User: The target is a BrnT family toxin from Pseudomonadota, and the binder is a nanobody.
Target sequence: MDYEFDLSKDESNLDKHGLSLAEAEGFEWEAAVVREDTRKQYAEQRFEATGYIGERLHVMVYCLRPDAVRVISLRKANTREVKRYAET
Starting nanobody: ELQLVESGGGLVQAGGSLTVSCAASGFIVRYNNMGWSRQAPGKERELVAGIVVVGRGKYADTVKGRFTISRDNAKNTLYLQMNSLKPEDTAMYYCARMQIIAGLKVSQVDYWGQGTQVTVSG

Folding the sequences together gives this model.
């Protein structure tokens, strides 16, 4: 599966969250919980996945392309999200 | 309202092939983790295959190499291609929407389909 992202989104993510979107390549989808992101009316449908990169839980916002995941944002999960994930 | 409706089951001889289908309504298959389970008479329901949102399939050891999970996003339909069928594959097959795929656990199913019967003779 290929990953893609805009350089402007990568710069914003690094500034906001201290992470490059390129780190999404290590995301473990089999253990990920996925939901639709309905926080805004987006031009393209967005999703939120909670899953591991290495040993740390992350939250990824993404769009689906025919042959790629377009990564919009990536951050470490907060304490509440870790607890919620453990209850899944 | 969410619905998962399986079809394509039937009688097939050992060594044969069959594809079962699951038409989804009320949600989009492409956006969700999905799976196939089965229940043979007198046995517990077990997950045999799962597909993550990015399209990678995962399989139980008992069907690995013989079964292929796939989807047709335009038809909002999940498939299970079953090859080299054995009498022990005889079961009711259920489509499932899953919270997570890892471990292929029935406890991770949040919605079940109605089932389609597959009977393998010989």
Where do they meet?

Model: The target's site combines strand residues, including Val33, Phe47, Leu64 and Val69, with loop residues, notably Trp29 through Ala32. Numbering is sequential along each chain, without an antibody scheme. All structures and outcomes here are computed rather than measured, and real binding may differ.

User: Call the best design so far the reference. Could the binder change Tyr31→Met weaken the interaction?

Model: Yes, it is predicted to weaken it greatly. Tyr31, in CDR1, rests against the target's Phe47 and Leu64, whereas the methionine design finds no reliable placement. A flexible chain may be a poor substitute for the flat ring.

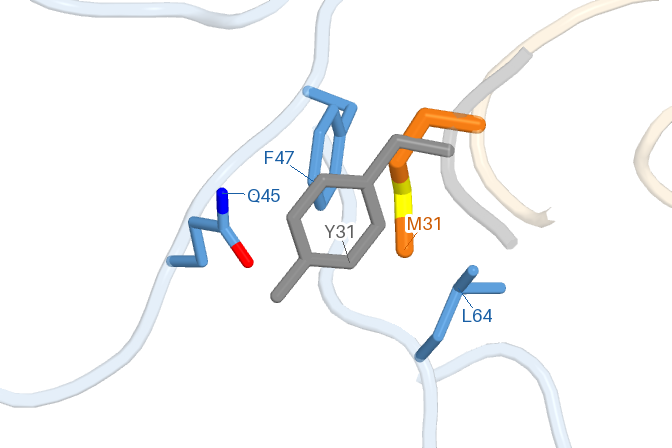
Tyr31→Met, with the old side chain gray, the new one orange, and target residues Gln45, Phe47 and Leu64 blue. The close-ups each come from a single predicted structure, whose polar contacts are dashed; the description keeps to bonds found in a majority of the models.

User: How would binding shift with Tyr31→Thr?

Model: It is expected to weaken sharply. Again no dependable complex emerges. Threonine is probably too short and polar to cover the target's Phe47 and Leu64.

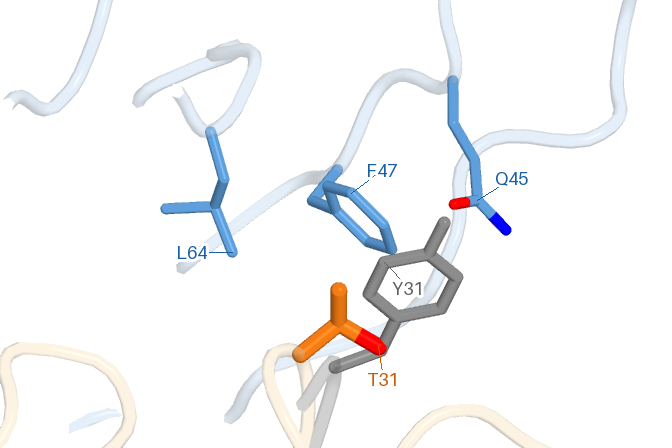
Tyr31→Thr beside target Gln45, Phe47 and Leu64.

User: Imagine a design differing only by Ile100→His. How would its affinity compare?

Model: Predicted affinity is higher, making this the reference. In CDR3, isoleucine touches the target's Ala31 and Val33, while histidine keeps only Ala31. Binder Val53 moves from target Trp29 to Leu64, and binder Ala102 stops packing against target Glu30. These contacts do not readily explain the gain.

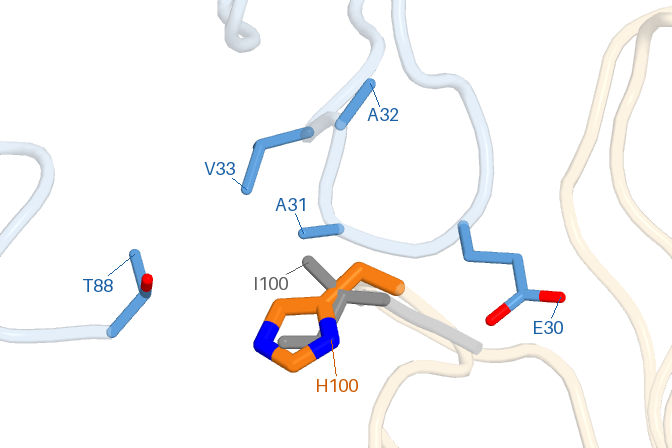
Ile100→His near target Ala31, Val33 and Thr88.

User: Would Tyr31→Ile make a stronger or a weaker candidate?

Model: Weaker, the prediction suggests. Isoleucine still meets the target's Phe47 and Leu64, so a branched hydrophobic group can occupy this patch, though it probably fits less well than an aromatic ring.

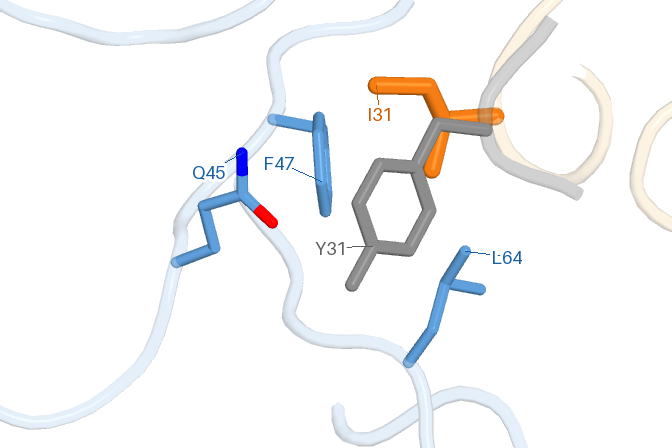
Tyr31→Ile with target Gln45, Phe47 and Leu64.

User: Would the His100→Phe design be expected to bind less well than the reference?

Model: Yes, much weaker binding is predicted. Histidine lies against target Ala31, but with phenylalanine the binder has no convincing position. The larger ring, lacking polar atoms, may not suit this spot.

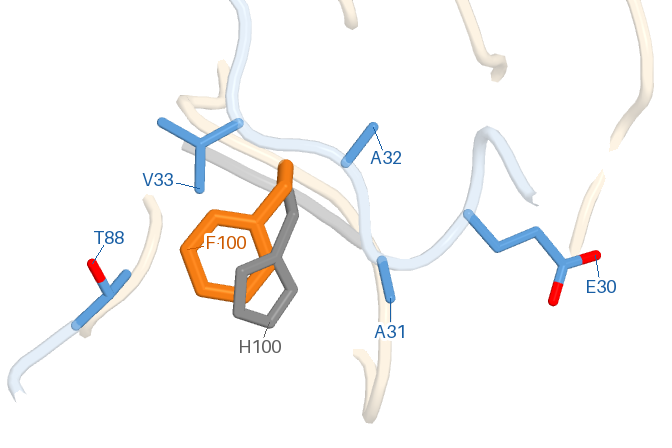
His100→Phe near target Ala31, Val33 and Thr88.

User: Could His100→Gly weaken the interaction?

Model: Yes, a large loss is predicted, and the binder's placement becomes uncertain. Glycine removes the side chain that meets target Ala31 and may also loosen CDR3.

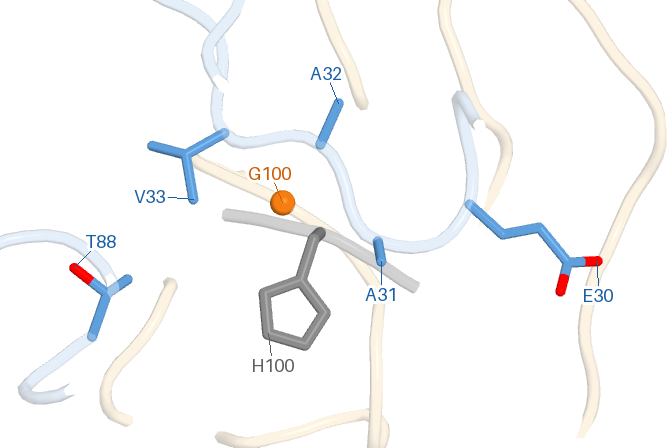
His100→Gly beside target Glu30 through Val33.

User: How would binding shift if the binder took on His100→Gln?

Model: It is expected to weaken. Glutamine preserves the contact with target Ala31, and binder Gln99 gains one with target Thr88. The contacts leave the loss unexplained, although glutamine's flexibility may carry a cost.

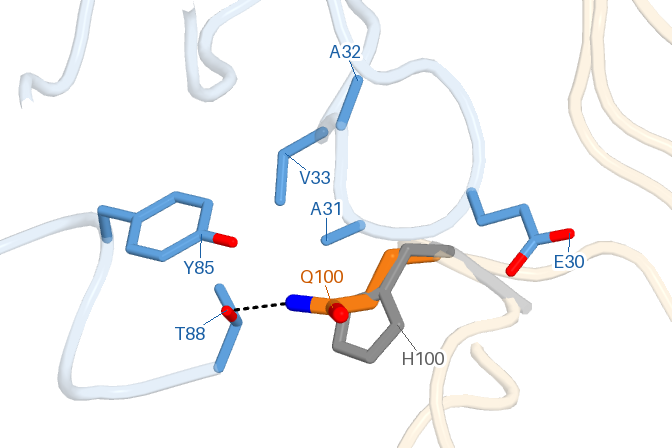
His100→Gln with target Ala31, Tyr85 and Thr88.

User: Suppose the only difference is His100→Asn. How would affinity compare?

Model: Modelled affinity is lower than the reference's. Asparagine also reaches target Ala31, while binder Val53 slips from target Leu64 back to Trp29. A small amide apparently cannot stand in for histidine's ring.

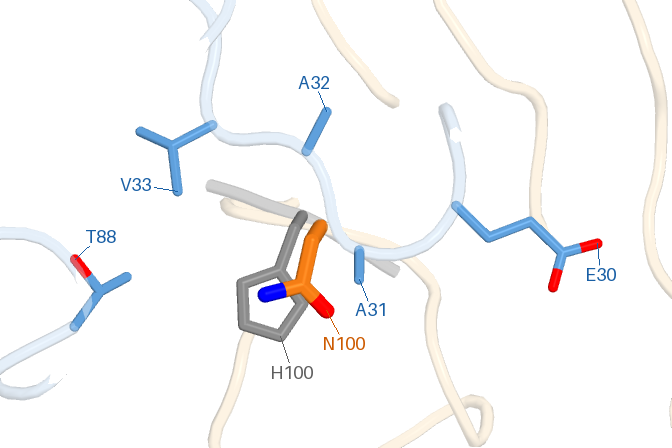
His100→Asn near target Ala31, Val33 and Thr88.

User: Would His100→Leu be a stronger or a weaker candidate?

Model: Weaker, by prediction. Leucine touches target Ala32 as well as Ala31, but binder Asn33 loses its hydrogen bond to the Ala32 backbone, and binder Val53 trades target Leu64 for Trp29. The added hydrophobic contact may not repay those disturbances.

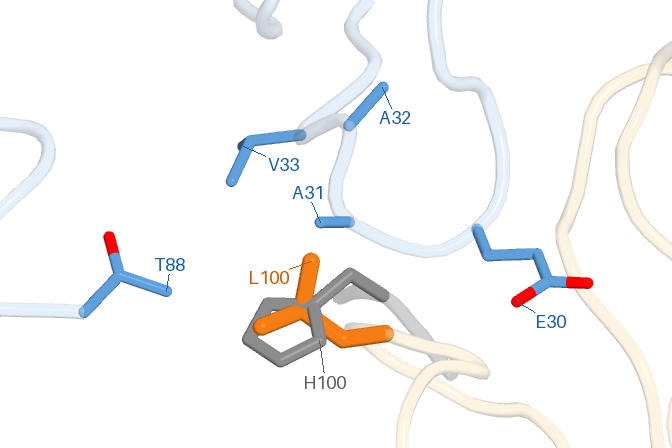
His100→Leu beside target Ala31, Ala32 and Val33.

User: Would poorer binding be expected from Val53→Trp?

Model: Yes, far poorer binding is predicted. This CDR2 valine touches target Leu64, and tryptophan adds Trp29, Tyr62 and Val69. However, binder Arg30 loses target Leu64, and binder Val54 loses target Val69. The bulky ring seems to gain its contacts by crowding out its neighbours.

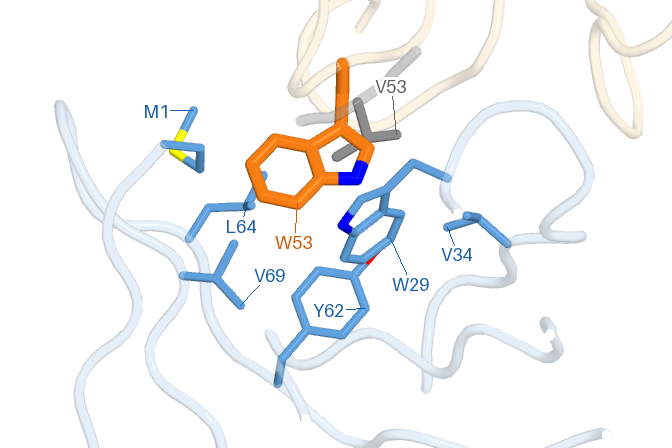
Val53→Trp among target Trp29, Tyr62, Leu64 and Val69.

User: Could Asn33→Phe weaken the interaction?

Model: Yes, severely, according to the prediction. This CDR1 asparagine hydrogen-bonds to the backbone of target Ala32. Phenylalanine instead leans on target Trp29 and Val34, possibly leaving that backbone group without a polar partner.

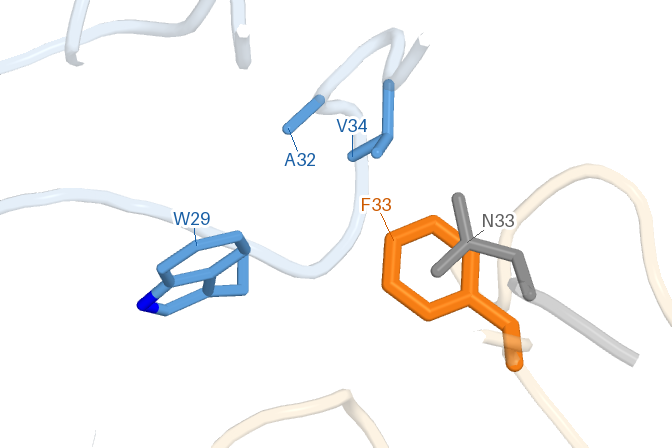
Asn33→Phe with target Trp29, Ala32 and Val34.

User: How would binding shift with Ile28→Thr?

Model: It is predicted to strengthen, so Thr28 joins His100 in the reference. Neither residue at this CDR1 position makes lasting contact with the target, so the interface offers no explanation. An indirect effect on loop shape is possible.

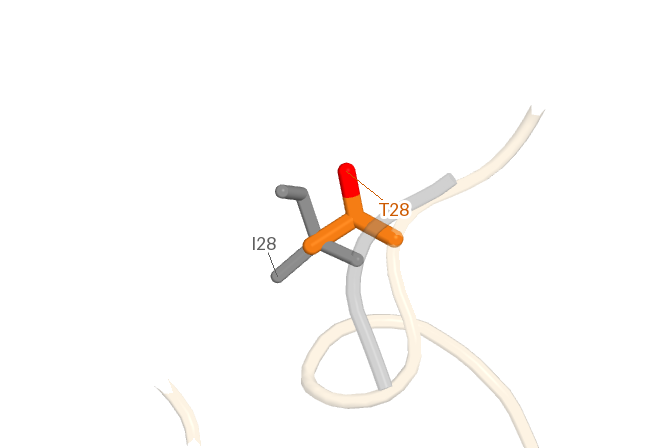
Ile28→Thr, with no target residue near enough to be drawn.

User: Imagine this reference with just Ile101→Val. How would its affinity compare?

Model: Computed affinity is lower. Both residues at this CDR3 position press against target Glu30 and share a backbone-to-backbone hydrogen bond with it. With the same contacts, the cause is unclear, though the shorter valine may cover less surface.

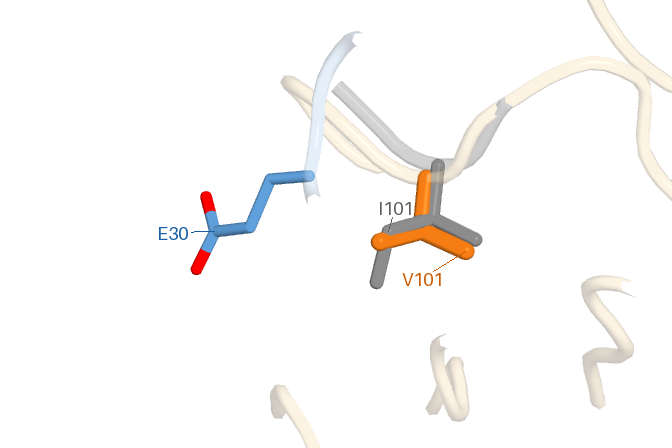
Ile101→Val beside target Glu30.

User: With Thr28 present, would His100→Asn be stronger or weaker?

Model: Weaker again in the prediction. Asparagine retains target Ala31, and this time nothing shifts elsewhere. That suggests the earlier movement of binder Val53 is not the whole reason asparagine falls short.

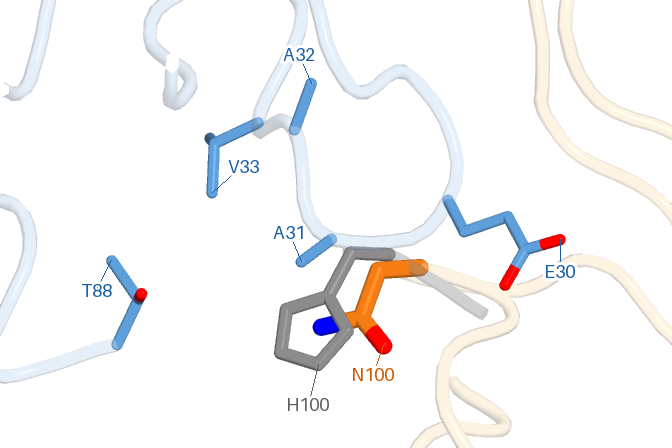
His100→Asn near target Glu30 through Val33.

User: In this background, would the His100→Gln design be predicted to bind less well than the reference?

Model: Yes, much weaker binding is expected. Glutamine keeps target Ala31 and adds a hydrogen bond to target Thr88, while binder Lys58 stops packing against target Glu30. The size of the loss is hard to explain, but an extra hydrogen bond evidently guarantees nothing.

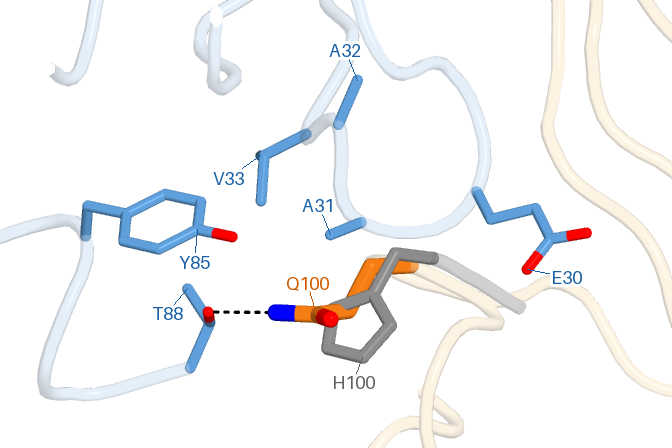
His100→Gln beside target Ala31, Tyr85 and Thr88.

User: Could Ala102→Val weaken the interaction?

Model: Yes, that is the prediction. In CDR3, alanine touches target Ala31 and forms a backbone-to-backbone hydrogen bond with target Glu30. Valine touches both residues but loses the bond, and binder Lys58 loses its packing against Glu30. The branched side chain may push the backbones apart.

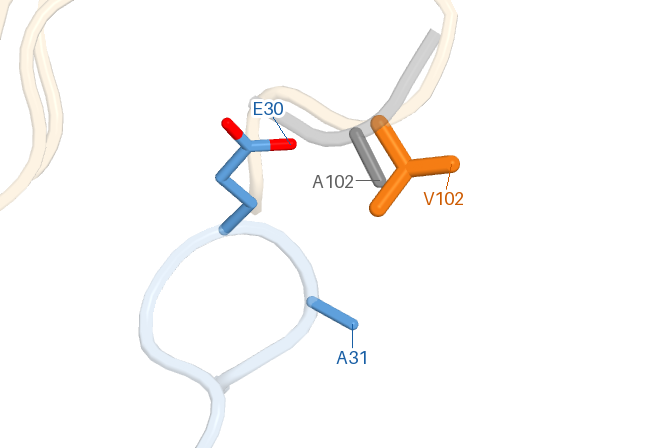
Ala102→Val with target Glu30 and Ala31.

User: How would binding shift if the binder took on Val52→Pro?

Model: It is predicted to strengthen greatly, and Pro52 enters the reference. This CDR2 valine meets target Trp29 and Glu30, whereas proline meets only Trp29. Binder Lys58 also stops packing against Glu30, but that happens in poorer designs too. Proline restricts the backbone and may hold CDR2 in a shape that suits the site.

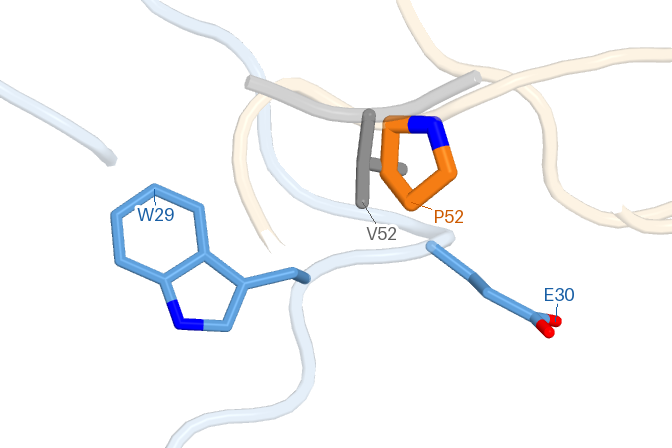
Val52→Pro beside target Trp29 and Glu30.

User: Picture a design differing only by Val54→Thr. How would affinity compare?

Model: Predicted affinity is far lower. Both side chains at this CDR2 position sit among the target's Met1, Trp29 and Val69. Threonine has nearly valine's shape but swaps a methyl for a hydroxyl, which is probably costly to bury in such nonpolar surroundings.

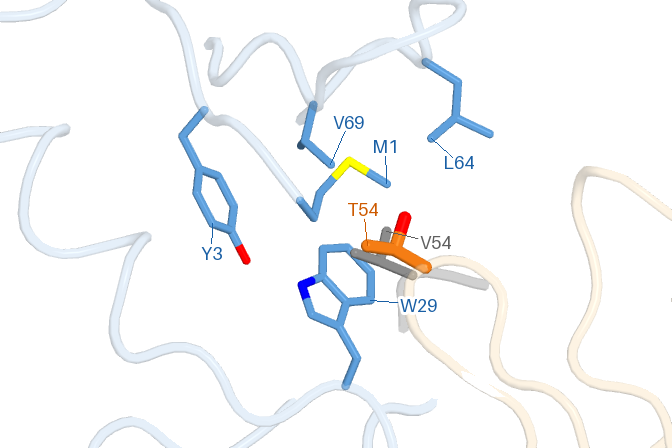
Val54→Thr among target Met1, Tyr3, Trp29, Leu64 and Val69.

User: Would Pro52→Ile make a stronger or a weaker candidate?

Model: Much weaker, as modelled. Isoleucine keeps target Trp29, and both it and binder Lys58 pack against target Glu30. Meanwhile, binder Val53 and Val54 lose target Leu64 and Val69, respectively. This fits the idea that proline helps seat the neighbouring valines.

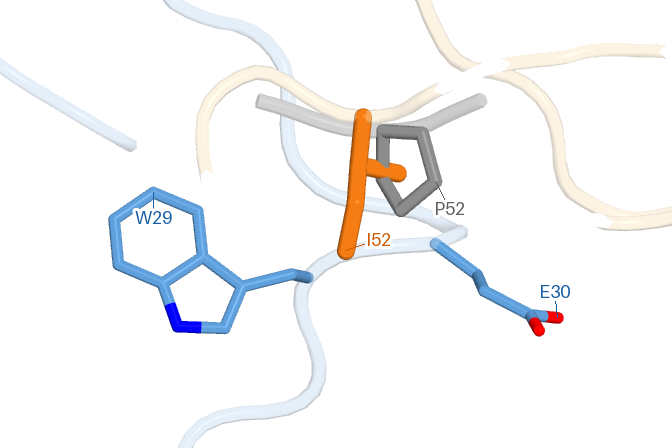
Pro52→Ile with target Trp29 and Glu30.

User: Which design comes out best, and what does this target want from a binder?

Model: The best carries Ile28→Thr + Val52→Pro + Ile100→His and is predicted to bind far better than the start, with a confidently modelled interface.
Its sequence: ELQLVESGGGLVQAGGSLTVSCAASGFTVRYNNMGWSRQAPGKERELVAGIPVVGRGKYADTVKGRFTISRDNAKNTLYLQMNSLKPEDTAMYYCARMQHIAGLKVSQVDYWGQGTQVTVSG

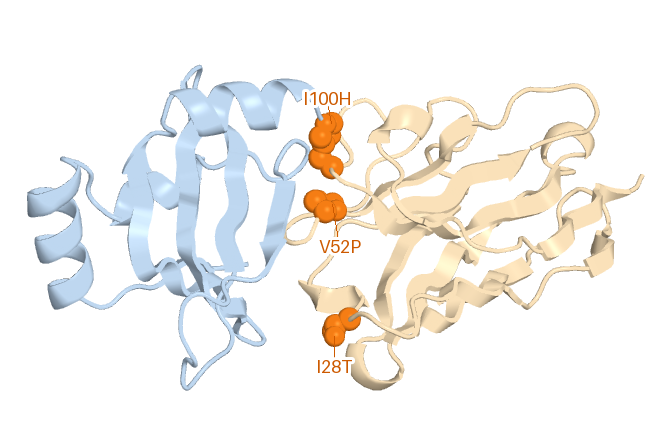
The whole final complex, with the target pale blue, the binder pale orange, and the changed side chains Thr28, Pro52 and His100 as orange spheres.

The predictions favor closely fitted cover for the target's hydrophobic surface. In CDR1, that means Tyr31 against target Phe47 and Leu64, with a hydrogen bond to target Gln45 in the final complex. In CDR2, it means rigid Pro52 on target Trp29, followed by compact, nonpolar Val53 and Val54, which together reach target Met1, Trp29, Leu64 and Val69.

Along the target's loop, they favor backbone hydrogen bonds: binder Asn33 to the backbone of Ala32, and the backbones of binder Ile101 and Ala102 to that of Glu30, whose side chain forms a salt bridge with binder Lys58. Histidine is the best residue tried at binder position 100, beside target Ala31 and Val33, and threonine is preferred to isoleucine at 28 without steady contact.

In the binder, the predictions argue against nonaromatic replacements at 31, added bulk at 33, 52, 53 or 102, a polar group at 54, and a shorter side chain at 101. Extra contacts tend not to pay when they displace existing ones.